The target was a stress-response A/B barrel domain-containing protein from the Terrabacteria group, possibly a single domain of the full protein. Its site combined a largely nonpolar helical surface, part of a strand and a polar loop.

Target sequence: MIRHIFMATAKEGTPDEVINRKMDEMRAMKDSVPAIQAITVARNLGWAGPANVVTMTVDVKDKAGFDALLASPAHCEVADKAVEAFRTDNFVMAQIEL

Starting minibinder, 79 residues: SEEEEKERRAKERAREFLRLLREGRLSEEEIVEIARELARLSTSPEFTFLMKIVVKTIEAGENFSVEKAERIVERYLAS

Predicted structure:
Amino acid sequence: MIRHIFMATAKEGTPDEVINRKMDEMRAMKDSVPAIQAITVARNLGWAGPANVVTMTVDVKDKAGFDALLASPAHCEVADKAVEAFRTDNFVMAQIEL
Amino acid sequence: SEEEEKERRAKERAREFLRLLREGRLSEEEIVEIARELARLSTSPEFTFLMKIVVKTIEAGENFSVEKAERIVERYLAS
Repeated sequence: MIRHIFMATAKEGTPDEVINRKMDEMRAMKDSVPAIQAITVARNLGWAGPANVVTMTVDVKDKAGFDALLASPAHCEVADKAVEAFRTDNFVMAQIEL
Repeated sequence: SEEEEKERRAKERAREFLRLLREGRLSEEEIVEIARELARLSTSPEFTFLMKIVVKTIEAGENFSVEKAERIVERYLAS
């Protein structure tokens, strides 16, 4: 099992409603991307680190599942629209083995 | 196969892109043009995604980093 981690900072001045809508769109990929085993999307609680960071975790079985996720139309659409709410110059991605 | 040949051409174009980035001779408009081309040519979903991000970062006027683009291309070529 592989956990893909994506962390992005919301653009300054982005309304919470817009951020929440993007987070819902991310969660909705679970319904249309068979490679997704589990997905979590949440805001940083801000106890440590910047509060305006959104974290998404997506669990896939292996590298082929990860490639299928990134190539999926749902992921492409979410990624294409992410610029409306999130900075593209400082996000982080990681893939870890579980 | 045709997919393998397409990927070879993408890697060749990516090597040229890396050279030009290191030389500092590309305008942002030229970087966008090549990044879009690479997003169409490459069969790597990760590289395609990252080249689209380069385009969006420049077009949005966000902090584009030539050094980050170089690292993305270097990793692609090493794969």

The binder's third helix lay across the site, from the target's Leu70 and Ala71 past Ala79 and Phe91 to Asp80 and Thr88. The binder's following loop and fourth helix met the target loop around Asp89. All structures here were predicted, and every outcome was computed from their interfaces rather than measured.

## Round 1: P45E and E62V

In the binder, Pro45 of the third helix had rested against the target's Leu70 and Ala71, while loop residue Glu62 had formed a salt bridge with target Lys11 and hydrogen bonds with Thr88. Together, P45E and E62V came out far behind the start in the prediction. No reliable bound arrangement emerged, and the two effects could not be separated.

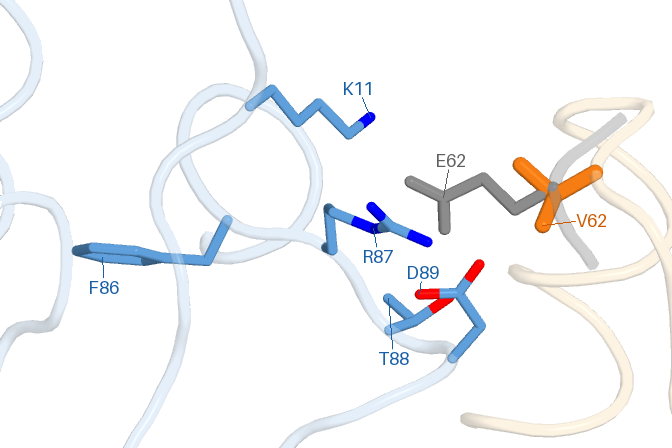
E62V, overlaid on the earlier pose near target Lys11, Thr88 and Asp89, with the old side chain gray, the new one orange and target residues blue. In every panel, a dashed line is a polar contact in that particular model; the description keeps to bonds found in a majority of the models.

## Round 2: P45M

P45M alone replaced the proline beside target Leu70 and Ala71. The variant was predicted to bind far more weakly and could not be placed with confidence. Methionine is also nonpolar, so proline's compact shape or rigid backbone probably mattered more than hydrophobicity.

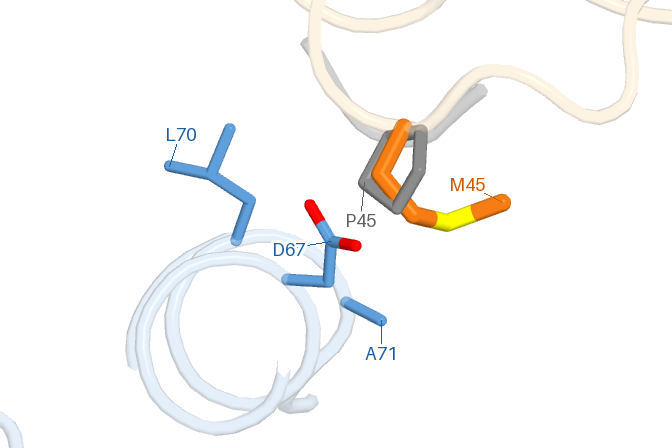
P45M beside target Asp67, Leu70 and Ala71.

## Round 3: N63D and F64Y

N63D and F64Y altered the binder loop, where Asn63 had lain against target Asp89 and bonded to it through its backbone. Phe64 had no lasting target contact. The pair was computed to be unfavorable. Asp63 only grazed Asp89 and Tyr64 found no steady partner, which suggested repulsion between the aspartates, although neither edit was isolated.

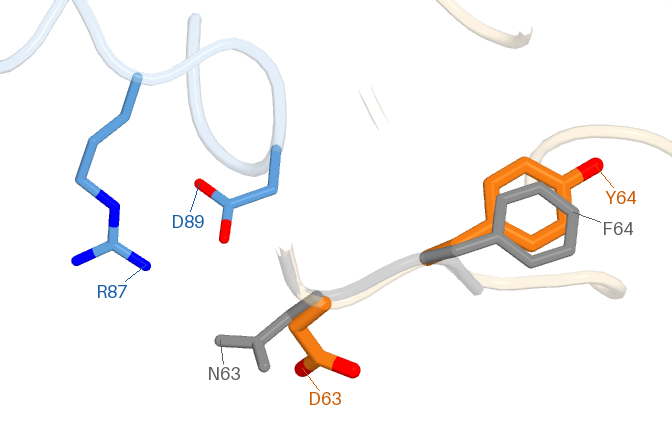
N63D and F64Y with target Arg87 and Asp89.

## Round 4: E46A

E46A shortened a third-helix glutamate that had only brushed target Leu70. The edit was expected to enhance affinity, and this variant became the running best. Ala46 made glancing contact with target Phe66 and Leu70, too little to explain the gain. Removing a charge beside nonpolar residues may have helped, as may alanine's preference for helices.

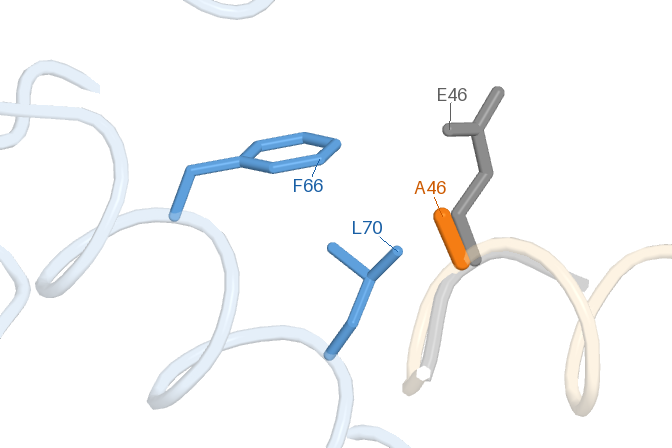
E46A near target Phe66 and Leu70.

## Round 5: E62D

With Ala46 carried forward, E62D shortened the binder glutamate that had reached target Lys11, Arg87, Thr88 and Asp89. The change was predicted to be neutral. Asp62 lost the Lys11 salt bridge and Arg87 contact but kept the hydrogen bonds to Thr88, so the salt bridge appeared dispensable.

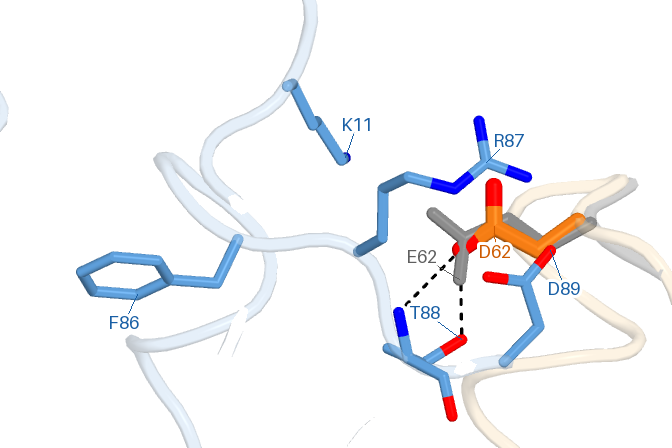
E62D with target Lys11, Arg87, Thr88 and Asp89.

## Round 6: K56Y

The binder's Lys56, on the third helix, had formed a salt bridge with target Asp80. K56Y came out level with the running best in the prediction and was not kept. Tyr56 hydrogen-bonded to Asp80 and leaned on target Val83, while binder Asn63 lost a hydrogen bond to Asp89. Gains and losses plausibly cancelled.

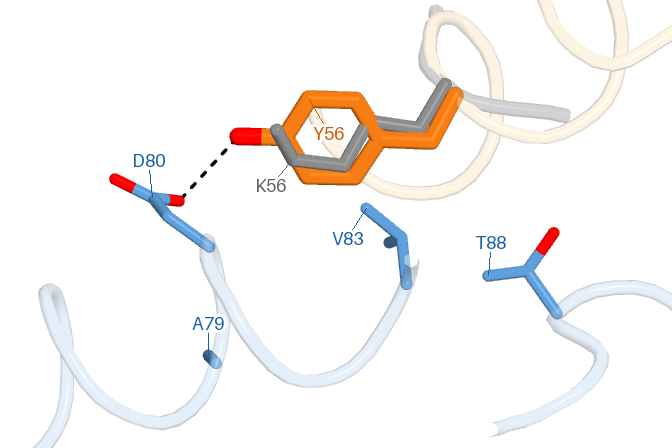
K56Y among target Ala79, Asp80, Val83 and Thr88.

## Round 7: E62Q and K68H

E62Q removed the binder charge paired with target Lys11, and K68H replaced a fourth-helix lysine bonded to the backbone of target Asp89. Predicted affinity was essentially unchanged. Gln62 bonded to the backbones of Thr88 and Asp89, and binder Thr57 gained a bond to the Thr88 backbone. These may have offset the disengagement of His68 and the loss of the Lys56 salt bridge and an Asn63 hydrogen bond.

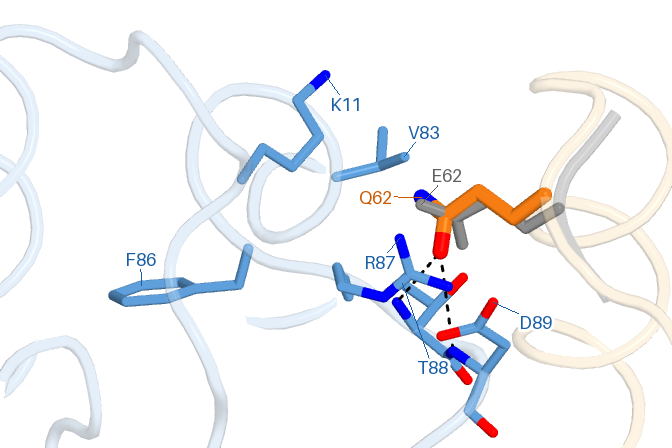
E62Q near target Lys11, Arg87, Thr88 and Asp89.

## Round 8: K56F and K68A

K56F and K68A removed the binder lysines that had engaged target Asp80 and Asp89, respectively. Weaker binding was predicted. Phe56 touched Asp80 and Val83, Ala68 made no steady contact, and binder Asn63 lost a hydrogen bond. Unlike tyrosine, phenylalanine had no hydroxyl to offer Asp80, a possible cost that could not be separated from that of K68A.

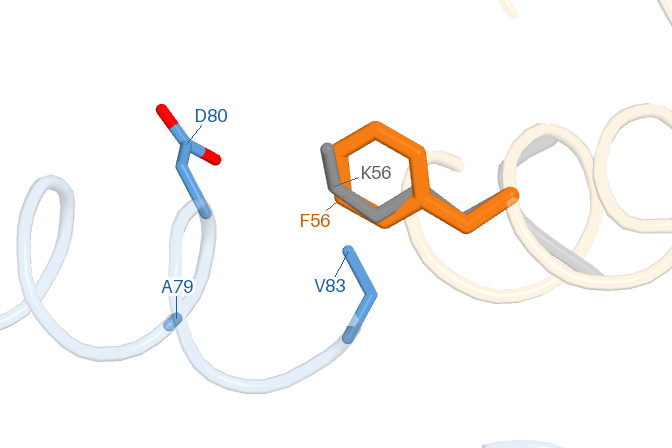
K56F beside target Ala79, Asp80 and Val83.

## Round 9: P45V and K56E

In the running best, Pro45 touched target Asp67, Leu70 and Ala71, and Lys56 paired with target Asp80. Combining P45V with K56E was predicted to be strongly deleterious, and no dependable complex resulted. Losing the proline and setting a negative charge against Asp80 could both have contributed.

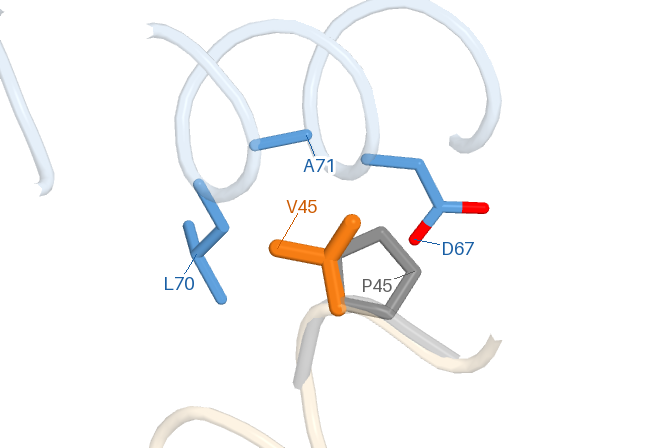
P45V, overlaid on the earlier pose, with target Asp67, Leu70 and Ala71.

## Round 10: T57H

T57H enlarged a third-helix threonine that had hydrogen-bonded to target Thr88. The design fell far behind in the prediction. His57 still bonded to Thr88 and pressed against it and Asp89, but binder Glu62 and Asn63 lost hydrogen bonds to those residues. The ring probably crowded the meeting point of the two loops.

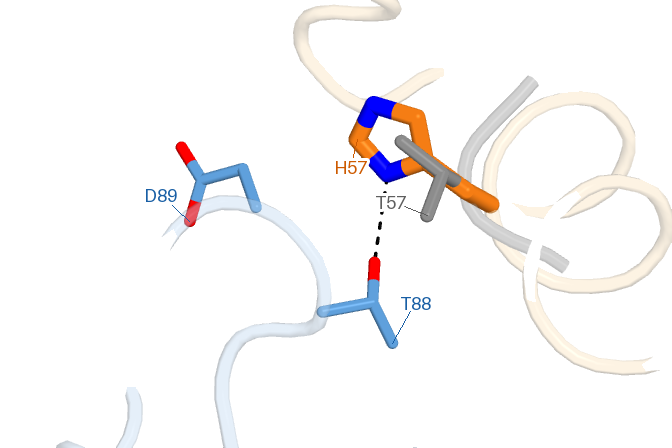
T57H with target Thr88 and Asp89.

## Round 11: P45G and K56N

P45G removed the binder's ring from target Asp67, Leu70 and Ala71, while K56N removed the charge facing target Asp80. This combination was expected to reduce affinity sharply, and the binder's placement became uncertain. Glycine's flexibility and lack of a side chain were plausible causes, but the share due to K56N was unknown.

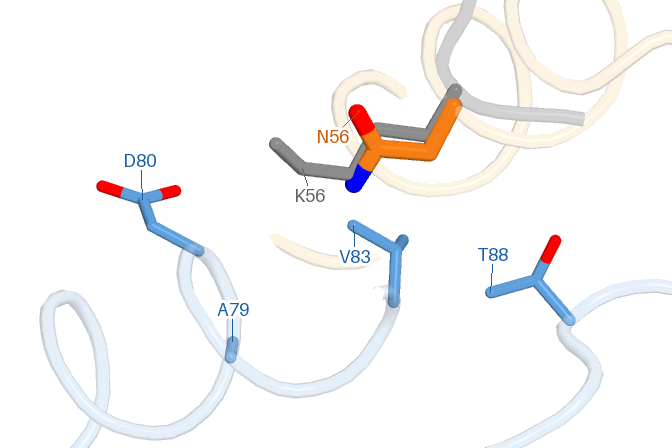
K56N near target Ala79, Asp80, Val83 and Thr88.

## Round 12: P45N

P45N put a polar amide where the binder's proline had met target Asp67, Leu70 and Ala71. It was computed to be highly unfavorable, leaving no trustworthy contacts to inspect. As with methionine, the likely loss was proline's particular shape and backbone restraint.

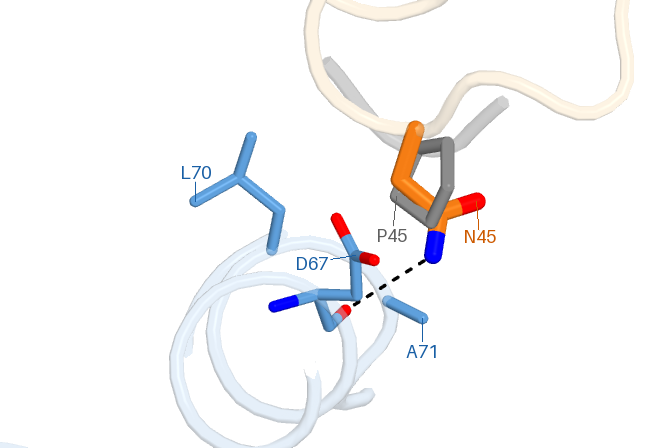
P45N beside target Asp67, Leu70 and Ala71.

## Round 13: E70I

The binder's Glu70, on the fourth helix, had no persistent contact with the target. E70I left predicted binding about the same and was not retained. Ile70 likewise stayed out of the interface, which probably explained the tolerance, although binder Asn63 lost a hydrogen bond to target Asp89.

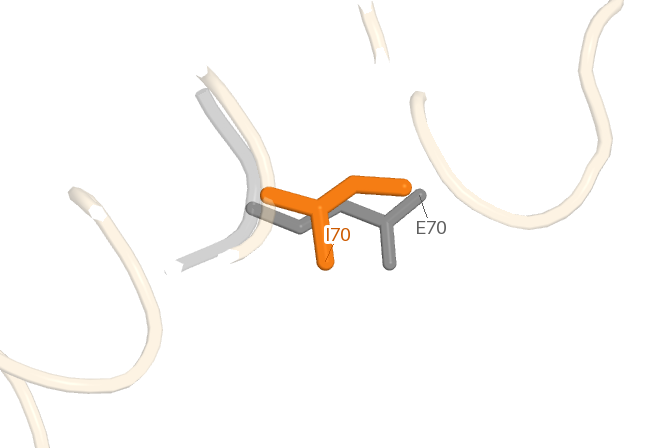
E70I, with no target residue near enough to be drawn.

## Round 14: P45A and F49I

P45A and F49I changed the binder's proline beside target Leu70 and its phenylalanine a helical turn away, which had nestled against target His75, Ala79, Phe91 and Met93. Much weaker binding was predicted, with no convincing bound geometry. Both edits may have eroded the nonpolar fit, in unknown proportions.

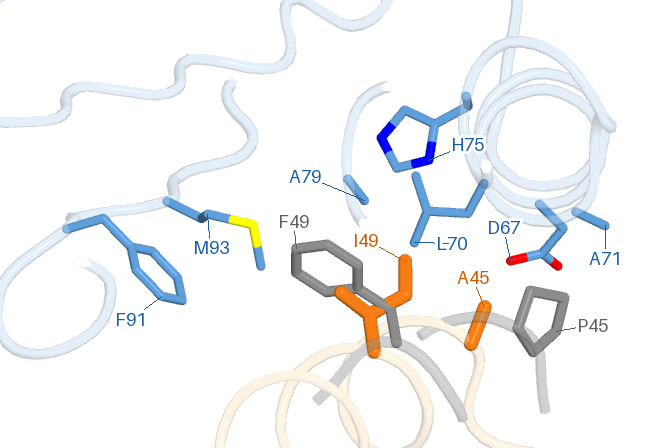
P45A and F49I with target Leu70, Ala71, His75, Ala79, Phe91 and Met93.

## Round 15: T57A and N63D

T57A and N63D replaced binder residues that had hydrogen-bonded to target Thr88 and Asp89, respectively. The variant came out behind in the prediction. Each new side chain scarcely reached its partner. Binder Leu50 and Lys56 gained contacts with target Phe91 and Val83, but these apparently did not repay the lost hydrogen bonds.

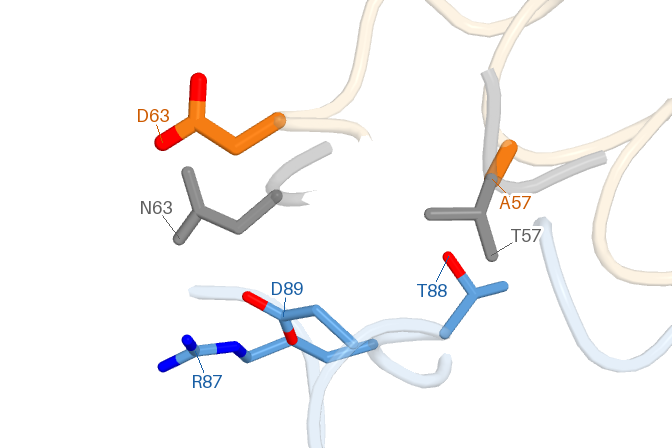
T57A and N63D near target Arg87, Thr88 and Asp89.

## Round 16: T57L

T57L exchanged the binder threonine bonded to target Thr88 for a larger, nonpolar residue. A large drop in affinity was predicted. Leu57 lay against Thr88 and Asp89 without hydrogen bonding, and binder Asn63 lost its backbone bond to Asp89. Histidine had disturbed that same bond, pointing to bulk as the shared problem.

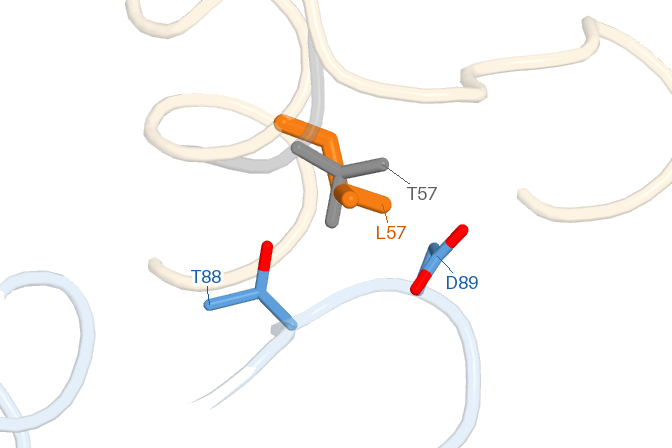
T57L beside target Thr88 and Asp89.

## Round 17: F49D

F49D substituted a short acid for the binder ring that had covered target His75, Ala79, Phe91 and Met93. The edit was predicted to be deleterious. Asp49 lost Phe91 and only skimmed the others. Binder Lys56 gained a hydrogen bond to the Ala79 backbone, seemingly too little to replace the buried nonpolar surface.

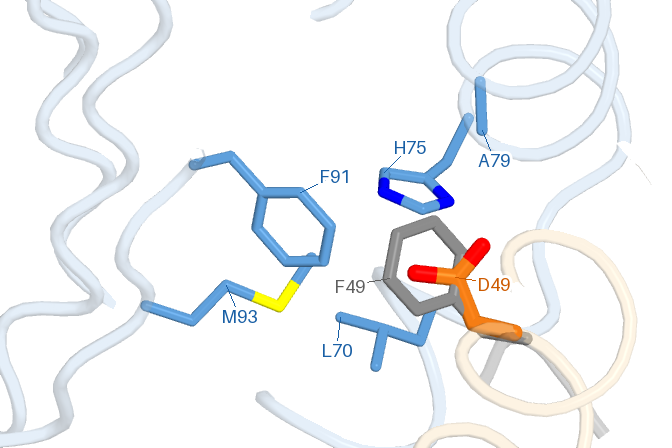
F49D among target Leu70, His75, Ala79, Phe91 and Met93.

## Round 18: K56Y and E62D

K56Y and E62D together replaced the binder residues that had formed salt bridges with target Asp80 and Lys11. The variant was predicted to bind more tightly and became the running best.

Tyr56 hydrogen-bonded to Asp80 and spread over target Ala79, Val83 and Thr88, while Asp62 kept the bonds to Thr88. Binder Thr57 gained a bond to the Thr88 backbone, and Phe49 traded contact with target Phe91 for Leu70. Each edit had been neutral alone, so the gain seemed to require both. Perhaps the shorter aspartate let the tyrosine and its helix settle more closely against the target.

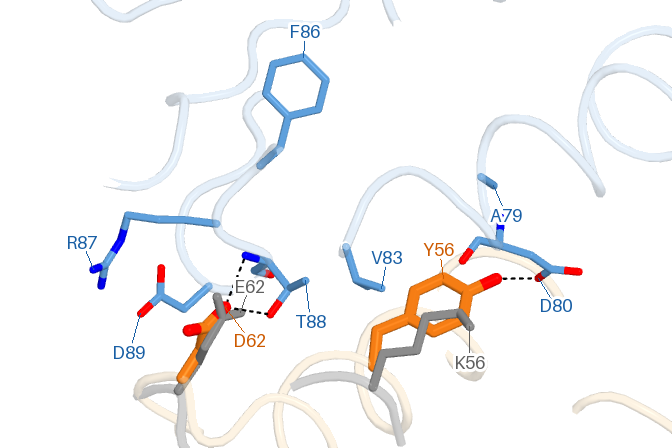
K56Y and E62D with target Ala79, Asp80, Val83, Thr88 and Asp89.

## What the predictions favored

The best design overall carried E46A, K56Y and E62D. It came out far ahead of the start in the prediction, with a confidently modelled interface.

Final sequence: SEEEEKERRAKERAREFLRLLREGRLSEEEIVEIARELARLSTSPAFTFLMKIVVYTIEAGDNFSVEKAERIVERYLAS

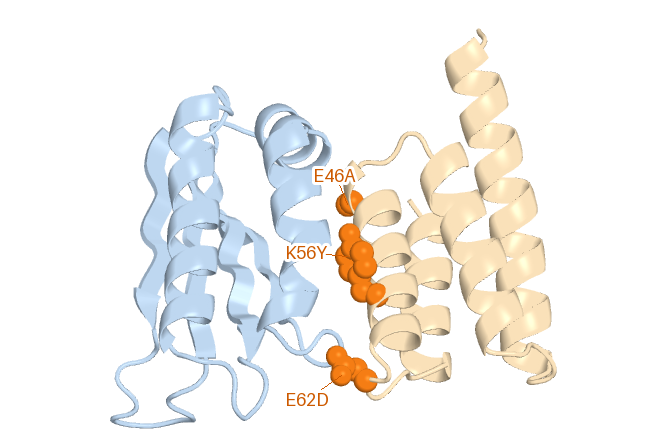
The final complex, with the target pale blue, the binder pale orange and side chains that differ from the start as orange spheres.

Against the target's helical surface, the predictions favored proline at binder position 45, alanine over glutamate at 46, and phenylalanine at 49, with the untested Ile53 covering target Phe91. At 56 they favored a side chain able to bond with target Asp80, with tyrosine surpassing lysine only alongside Asp62.

At the target's Thr88 and Asp89, they favored compact hydrogen-bonding partners: binder Thr57, Asp62 and Asn63. Binder Lys68 added a bond to the target backbone, though one variant lost it without net cost.

The clearest changes to avoid were replacing Pro45, adding bulk at 57 and putting an acid at 49. Aspartate at 63 was also suspect, but was only tried alongside other edits. Overall, close nonpolar fit and uncrowded hydrogen bonding appeared to matter more to predicted binding than either original salt bridge.